The target is L-malyl-CoA/beta-methylmalyl-CoA lyase (citE1) from Haloarcula marismortui.

Target sequence: MTRLCRTFQTAPAAIPNDNSAKFLVSGLTSKGFQAPDWLVPDIEDGTAPSMKDEAVDNIIEHIPDHADDFAGDILPRVEWAYDDANARERGIEQVTRLAEAVGEELDGFVFPKVGRLDDVRDAAGVIADAERDAGLPEGTLEMAIILETAPGRSDLREICQYATDSRLSGLVFGPVDYTAELGGRTLDGERPRWDGLLEALSNETSAADIVAIGGPFDQLFHERAGVTYYNAEGYADQVAYEATIGIDGSWSLHPKQTEQANRIHMPTVEEMERDLHKIESFNEAKREGTGAVVVDGQMVDEATYKNFANTVKTVRAIDETHPAQTEAYYDDDLLARARDVELIFG

Starting binder, a nanobody numbered sequentially along its chain: QVQLVESGGGMVQPGGSLRLSCAASGFTFSSYEMSWVRRAPGKGPEWVSTISSSGGSTSYADSVKGRFTISRDNAKNTLYLQMNSLKPEDTALYYCARGFKTYYGSTLRYGMDVWGQGTQVTVSS

Predicted structure:
């Protein structure tokens, strides 16, 4: 894994409110398990068409006040569409303005509605030009894309192969726009699941060592007898499924969803205890001159050791970025073991 | 941990008054809209009243307008419901609920995400 992203939290960068930056600032000031790994100030679909300029202004105004205290990464979603020259032109302007004004505080950009590989290369070129114009080192700003077009899906493998030597670090699934482009329909509230696409996404991004992120969960609420209440179990089920098929992170529309996804994407206490025990036992045997060891009936060698080491590396990555989360999730003794154990093979 | 704890319920005769309180903890109370919801015996939940995060806007179900007043004290992290001119049909378990707003495709979506245990109000002779 080249990049931590359990959670991809979009927040509208402007809303029709006296405090138009309310959700942007709420994301920037998030604490504990509500702090996302990626905060995505949303200029694109999350902000009304008449407010896009205000969204950019809000990002420029508020990022400098909060970025030093925000532990995760900040990647605005700009306008873009492979088949809309006006959307592309607005996206270029947004990237250029944001890189110049706050590029030192940003980690990258999210490009929606990308097309085939050539369109993805064009988007990466926009970031490269903006870095140069802003005086930023080449490669300072990374790129994530939303896979939500038929041409993008057709070039999925080629796009992921391009990522191995580029600024492209993640692919995010956009089910609503994808369904609409294919001419799909929602019948009686039944939504397409796109399980086959998610599996392909997990496979191709894993082959390229970049992150895969699932799509938003739009069944936000149950409605019963005129009262609308949050659908926590529906979101948890989607996040758990994504984790089981190797999707690295989940789309969040709100800190409540971020908290659920962050927790579900944590290695469990049981996984940590199991894998640490095997690592510690192997390390002790190695110091005593034993070449391989059987732990709980399983032979531990270099290949199986690396699987156990991945659990520790994941926890260390979360702990480095969000120590408040790991300290709340694991007891002090277990966390200290994860922090301290020597990883002989990795 | 986010927590909402209701109090102030009890038995009262028709025409009487009660004041419900809801103590909030574990979140920034002043950032959230808050609601009262009630559940009468054998019925589903019914929305009663909502108050904006600042306290500047209130709204009420038609069945309680003019008799109930929602208020909040952001310094004390407390939500209130003043209930006057109580009727037997006001008999219910009253819940405090935290509002949950988000945007999806630039559309505002609203619901409730945290509930208290409820406080019982019984109006009978």

Every structure and binding effect described here is predicted by computation, not measured.

## Design 1

Problem: Is Y104W/G105S/S106G, in the binder's CDR3 loop, expected to increase affinity for the target?

Solution: Yes, a slight increase is expected. Binder W104 lies against target P216, D218 and L253, as the tyrosine does. Position 105 loses a marginal contact with target D45, and position 106 gives up a backbone hydrogen bond to D45 and packing against target A48.

Elsewhere, binder V37, T102 and L108 gain contacts with target V227, F221 and F23, respectively, while binder R109 leaves target L220. The added nonpolar packing may outweigh the losses, but no single substitution can be credited. This design becomes the template, the best so far, on which further substitutions are made.

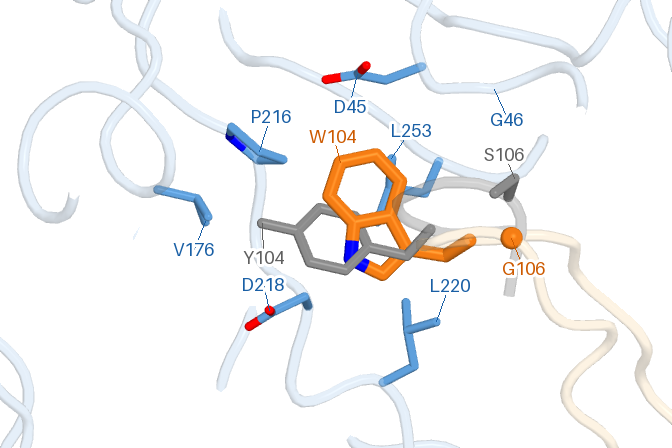
Y104W and S106G, with old side chains in gray, new ones in orange, and target residues including D45, P216, D218 and L253 in blue. The close-ups each come from a single predicted structure, whose polar contacts are dashed; the discussion ignores those that don't recur across predictions.

## Design 2

Problem: Is T102M/W104Y/Y110T, in CDR3, predicted to disrupt the binder's association with the target?

Solution: No, predicted association is greatly promoted. In the template, binder T102 contacts target F221 and H254 and hydrogen-bonds to the backbone of target L253. Methionine gives up that bond but spreads across target L220, F221, Y230, L253, H254 and Q257. Its long, flexible side chain plausibly suits this largely hydrophobic and aromatic patch.

The restored binder Y104 keeps target D218 and L253 but not P216, and position 110 only grazes target F221 and T228 with either residue. M102 is the likeliest contributor, although it is not tested alone. All three substitutions enter the template.

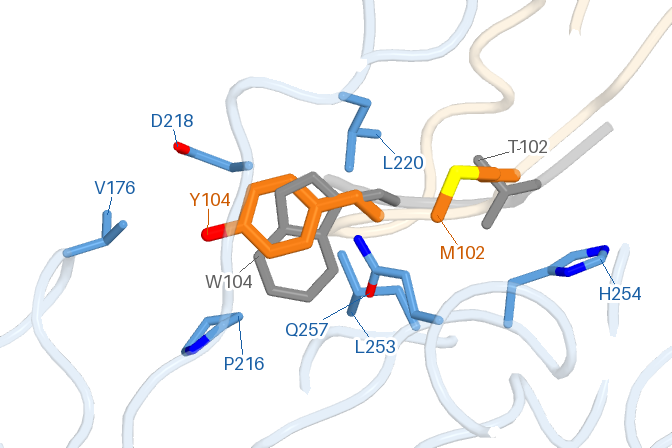
T102M and W104Y with target residues including D218, L220, L253, H254 and Q257.

## Design 3

Problem: How would M102T/Y103W/T110Y, in CDR3, change the binder's modelled engagement with the target?

Solution: It weakens modelled engagement. Of the methionine's broad patch, binder T102 retains only target H254. Binder W103 keeps the tyrosine's contacts with target P12, I15 and F23 and adds P16, while position 110 stays peripheral. Lost packing at 102 probably explains the decline, and the tryptophan's own effect cannot be separated from it. The template is kept.

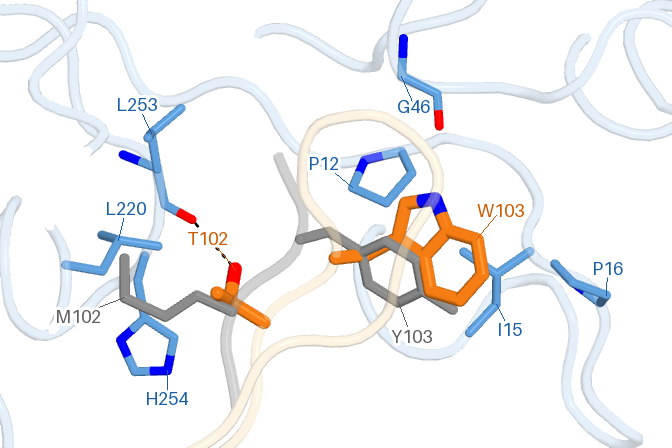
M102T and Y103W with target residues including P12, I15, P16 and H254.

## Design 4

Problem: Does predicted binding get worse or better with L108Y, in CDR3?

Solution: Most likely neither. Binder L108 has no stable contact in this comparison, whereas tyrosine rests against F23 on a target helix. Aromatic rings often pack well together, but gains here are accompanied by losses: binder D113 leaves target Y230, and binder W115 leaves target Y229. The changes may cancel, and the substitution is not retained.

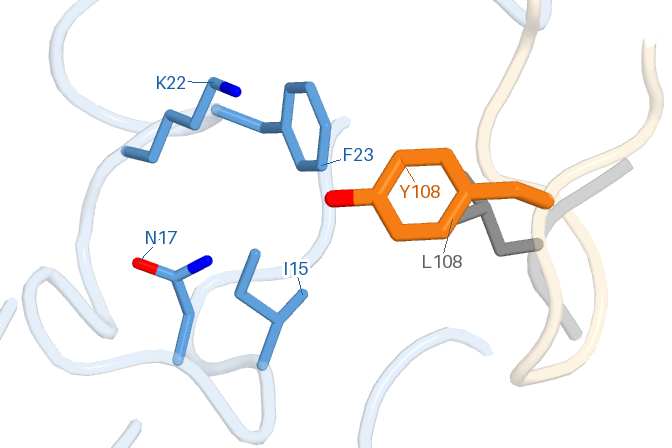
L108Y with target I15, N17, K22 and F23.

## Design 5

Problem: Is M102T/S105H/T110Y, in CDR3, expected to make this a better binder?

Solution: No, a far worse one is expected. Binder T102 recovers its hydrogen bond to the backbone of target L253, but its packing shrinks to target F221 and H254. Binder positions 105 and 110 remain at the fringe, the former near target D45 and the latter near target F221 and T228.

Designs 3 and 5 share M102T/T110Y and both decline, suggesting that the hydrogen bond cannot replace methionine's packing. The contacts do not explain why this decline is larger. The template stands.

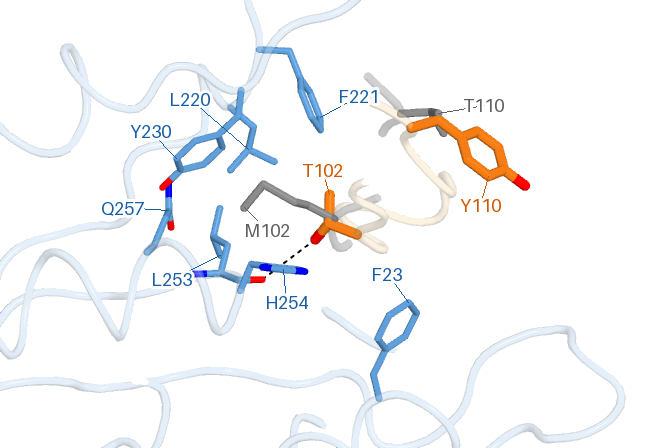
M102T and T110Y with target residues including L220, F221, Y230, L253 and H254.

## Design 6

Problem: Is the predicted effect of S59Y, in CDR2, on affinity positive, negative, or null?

Solution: Essentially null in the prediction. Neither serine nor tyrosine makes a lasting target contact, so the added ring apparently has nothing to pack against. Shifts elsewhere, including binder R109 trading its contact with target L220 for a salt bridge to target E223, bring no net benefit. The template keeps S59.

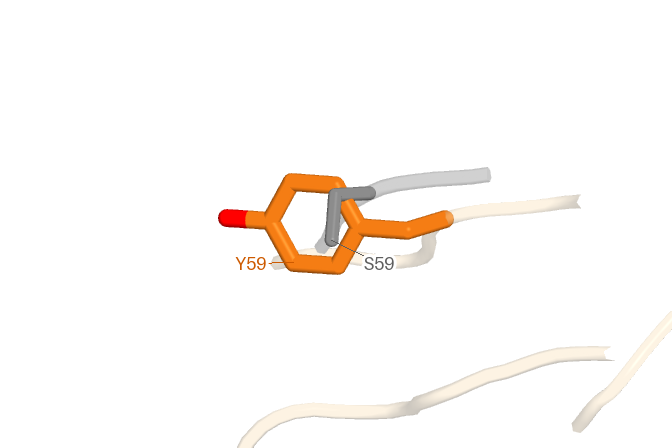
S59Y, with no target residue near enough to draw.

## Design 7

Problem: Is Y32W, in CDR1, expected to increase the binder's affinity for the target?

Solution: No; a decrease is expected. Neither aromatic residue holds a contact with the target. Elsewhere, binder M112 gains packing against target V227 and binder D113 loses target Y230, which does not clearly account for the result. The template keeps Y32.

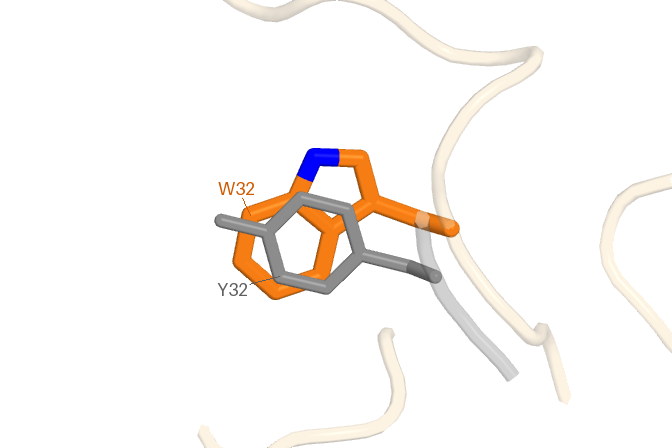
Y32W, with no target residue within drawing range.

## Design 8

Problem: Is F100L, in CDR3, predicted to disrupt association with the target?

Solution: No, predicted association is promoted. Binder F100 sits against target F221, Y230, H254 and K256. Leucine keeps all but F221, and binder M112 picks up target V227.

Because this is a lone substitution, the gain belongs to it. A smaller, branched hydrophobic side chain may fit more easily beside binder M102, which uses much of the same surface. Touching more residues is evidently no guarantee of a better fit. L100 joins the template.

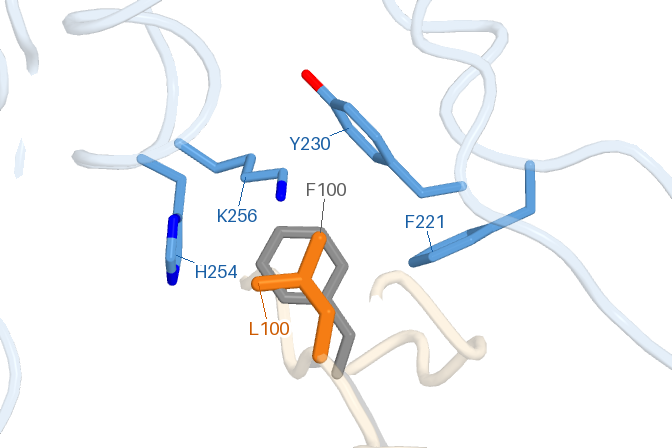
F100L with target F221, Y230, H254 and K256.

## Design 9

Problem: How would L108Y change modelled engagement now that the template carries L100?

Solution: It leaves modelled engagement about the same. Here binder L108 already rests on target F23, and tyrosine does likewise, so either side chain seems adequate. Among other shifts, binder Y104 gains target L220 and binder M102 loses target Q257. The template is unchanged.

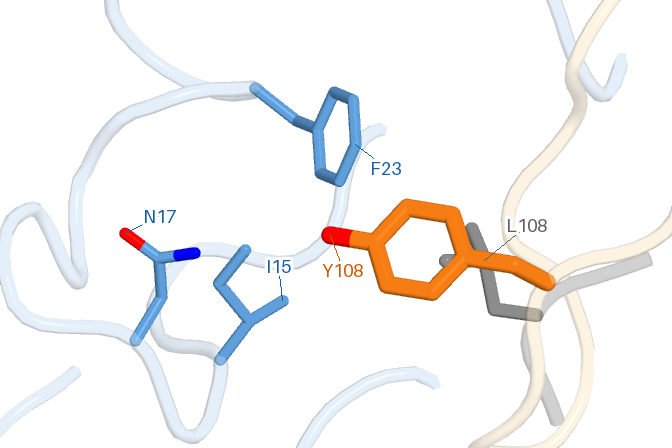
L108Y with target I15, N17 and F23.

## Design 10

Problem: Does predicted binding get worse or better with Y104I, in CDR3?

Solution: Worse, most likely. Binder Y104 lies against target D218 and L253, whereas isoleucine keeps L253 and exchanges D218 for target L220. Nearby, binder M102 loses target F221 and Q257, and binder L108 loses target F23, although binder L100 gains F221.

Both tyrosine and tryptophan reach target D218 from this position. A shorter, beta-branched side chain may cover the surface less well than a ring and unsettle neighboring packing. Y104 stays.

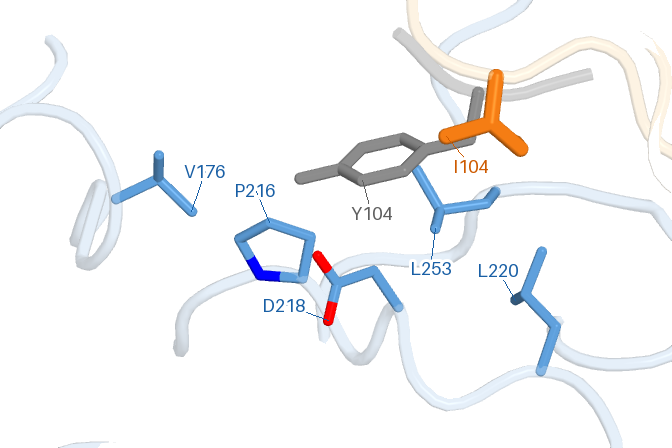
Y104I with target V176, P216, D218, L220 and L253.

## Design 11

Problem: Is S31R/L100F/L108Y, spanning CDR1 and CDR3, expected to make this a better binder?

Solution: No, a worse one is expected. Binder position 31 has no persistent contact either way, position 108 stays on target F23, and F100 regains target F221. Binder Y104 gains a hydrogen bond to target D218, but binder K101 loses its backbone hydrogen bond to target H254, and binder M102 and D113 lose some packing.

Since L108Y alone is neutral and L100F reverses an earlier gain, the phenylalanine is the likeliest cause, though this design does not isolate it. None of the substitutions is kept.

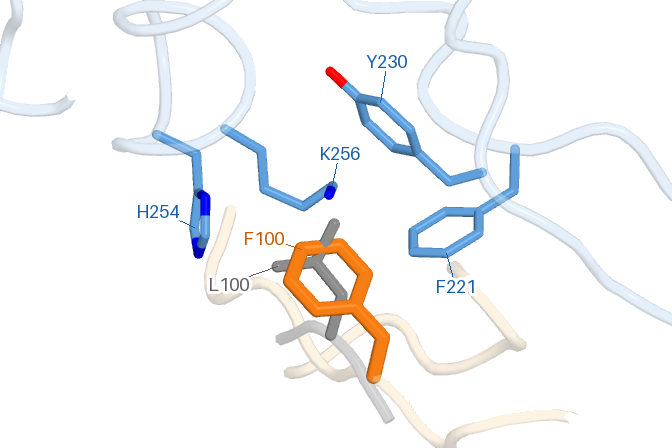
L100F with target F221, Y230, H254 and K256.

## Design 12

Problem: On the template carrying L100, is the predicted effect of Y32W on affinity positive, negative, or null?

Solution: About null, as computed. Again neither residue at this CDR1 position settles against the target, and again binder D113 loses target Y230. The contacts do not explain why the substitution is tolerated here but costly in design 7. It helps in neither setting, and Y32 remains.

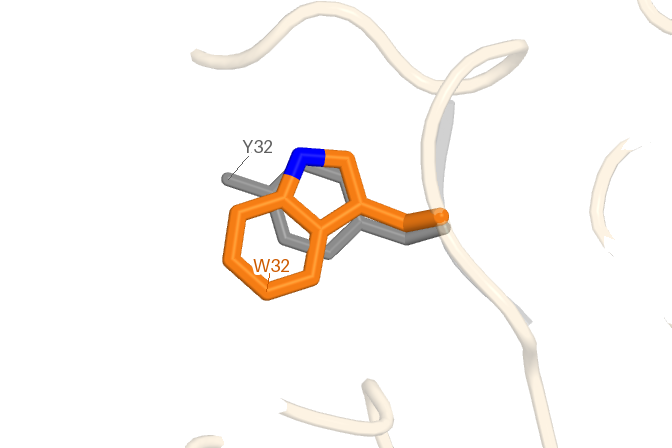
Y32W, with no target residue close enough to show.

## Design 13

Problem: Is P45R/L108Y, pairing a framework substitution with one in CDR3, expected to increase affinity?

Solution: Yes, an increase is expected. Binder position 45 only brushes target A225, V227 and Y229 as either proline or arginine, and position 108 keeps target F23. Binder Y104 gains target L220, while binder K101 loses its backbone hydrogen bond to target H254 and binder M102 loses target Q257.

L108Y alone is neutral on this same template in design 9, so P45R appears to make the difference, by itself or together with Y108. The contacts do not reveal how. Both substitutions enter the template.

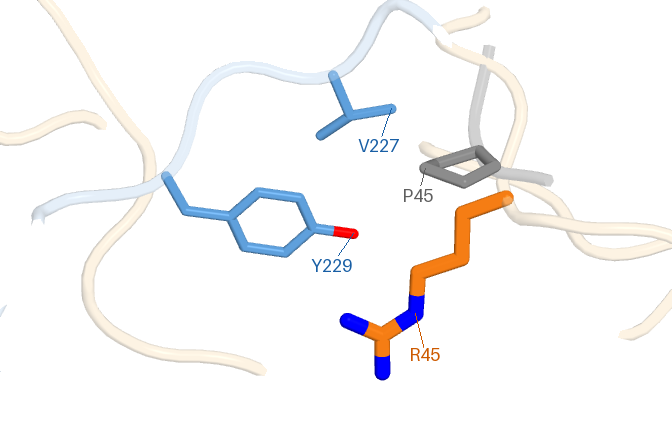
P45R with target V227 and Y229.

## Design 14

Problem: Is R98Q/Y103I/M112F, in CDR3, predicted to disrupt association with the target?

Solution: Yes, predicted association is severely disrupted. The variant cannot be placed reliably on the target, so only the template's contacts offer clues. Binder R98 sits near the like charge of target K256, and binder Y103 covers target P12, I15 and F23. Binder M112 lies against target V227 and forms backbone-to-backbone hydrogen bonds with target T228 and Y230.

Glutamine might ease the repulsion, but isoleucine removes a broad ring, and a rigid phenylalanine could disturb the backbone pairing. The blame cannot be assigned to any one substitution, and the template is retained.

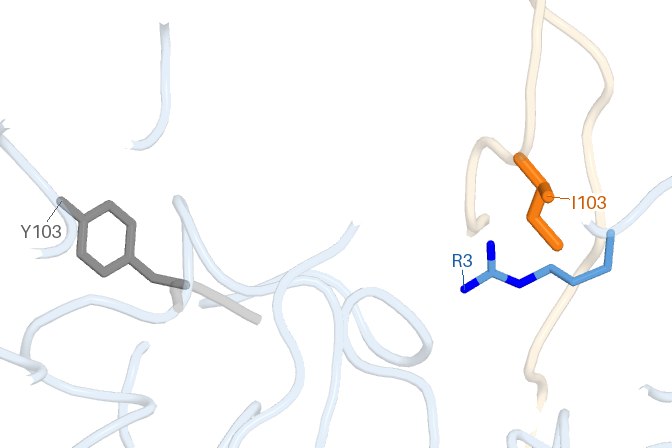
Y103I, with the old binder laid onto the new pose and target R3 drawn.

## Design 15

Problem: How would S31R, in CDR1, change the binder's modelled engagement with the target?

Solution: It leaves modelled engagement essentially unchanged. Neither serine nor arginine makes a stable target contact, so the added charge presumably finds no partner. The template keeps S31.

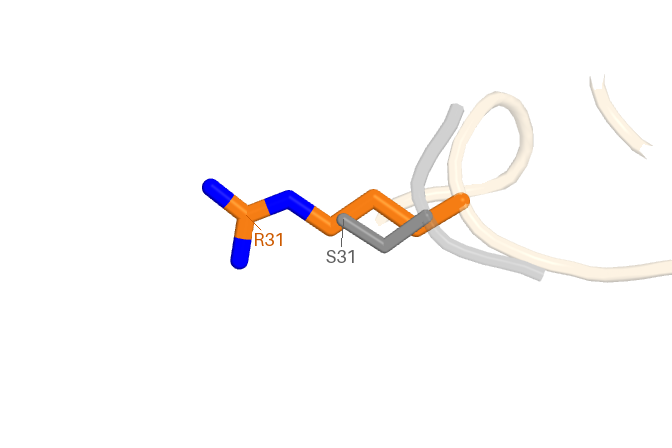
S31R, with no target residue near enough to appear.

## What the target wants

The best design overall is design 13, which is predicted to bind far better than the starting nanobody and has a confidently modelled interface. It carries P45R/F100L/T102M/G105S/S106G/L108Y/Y110T.

Final sequence: QVQLVESGGGMVQPGGSLRLSCAASGFTFSSYEMSWVRRAPGKGREWVSTISSSGGSTSYADSVKGRFTISRDNAKNTLYLQMNSLKPEDTALYYCARGLKMYYSGTYRTGMDVWGQGTQVTVSS

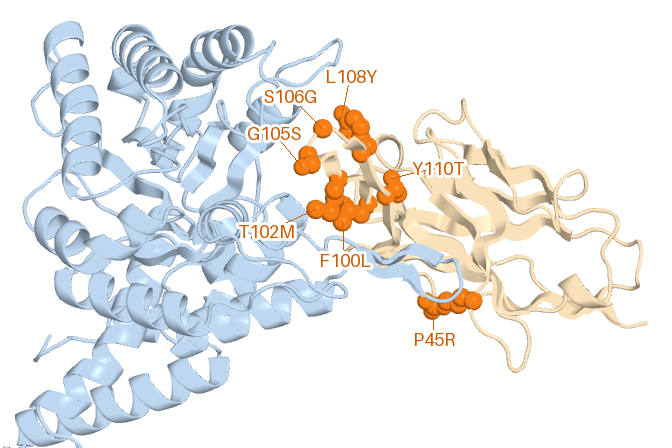
The whole final complex, with the target in pale blue, the binder in pale orange, and side chains that differ from the start as orange spheres.

The predictions favor an interface carried mainly by hydrophobic and aromatic residues in CDR3. At binder position 100, they prefer leucine to phenylalanine against target Y230, H254 and K256. At 102, they favor a long, flexible methionine across target L220, F221, Y230 and H254, although its benefit is always seen together with binder T110. They support keeping aromatic rings at 103, against target P12, I15 and F23, and at 104, against target D218, L220 and L253. At 108, either leucine or tyrosine can cover target F23, and framework R45 is favored in the company of Y108.

The favored design also preserves the backbone pairing of binder M112 with the target strand at T228 and Y230. It is flanked by binder W115 against target V227 and Y229, and by a salt bridge from binder D113 to target K256.

The predictions argue against returning to T102 with Y110, placing isoleucine at 104, or combining R98Q/Y103I/M112F. They give no reason to enlarge binder residues 31, 32 or 59, which form no lasting contact with the target.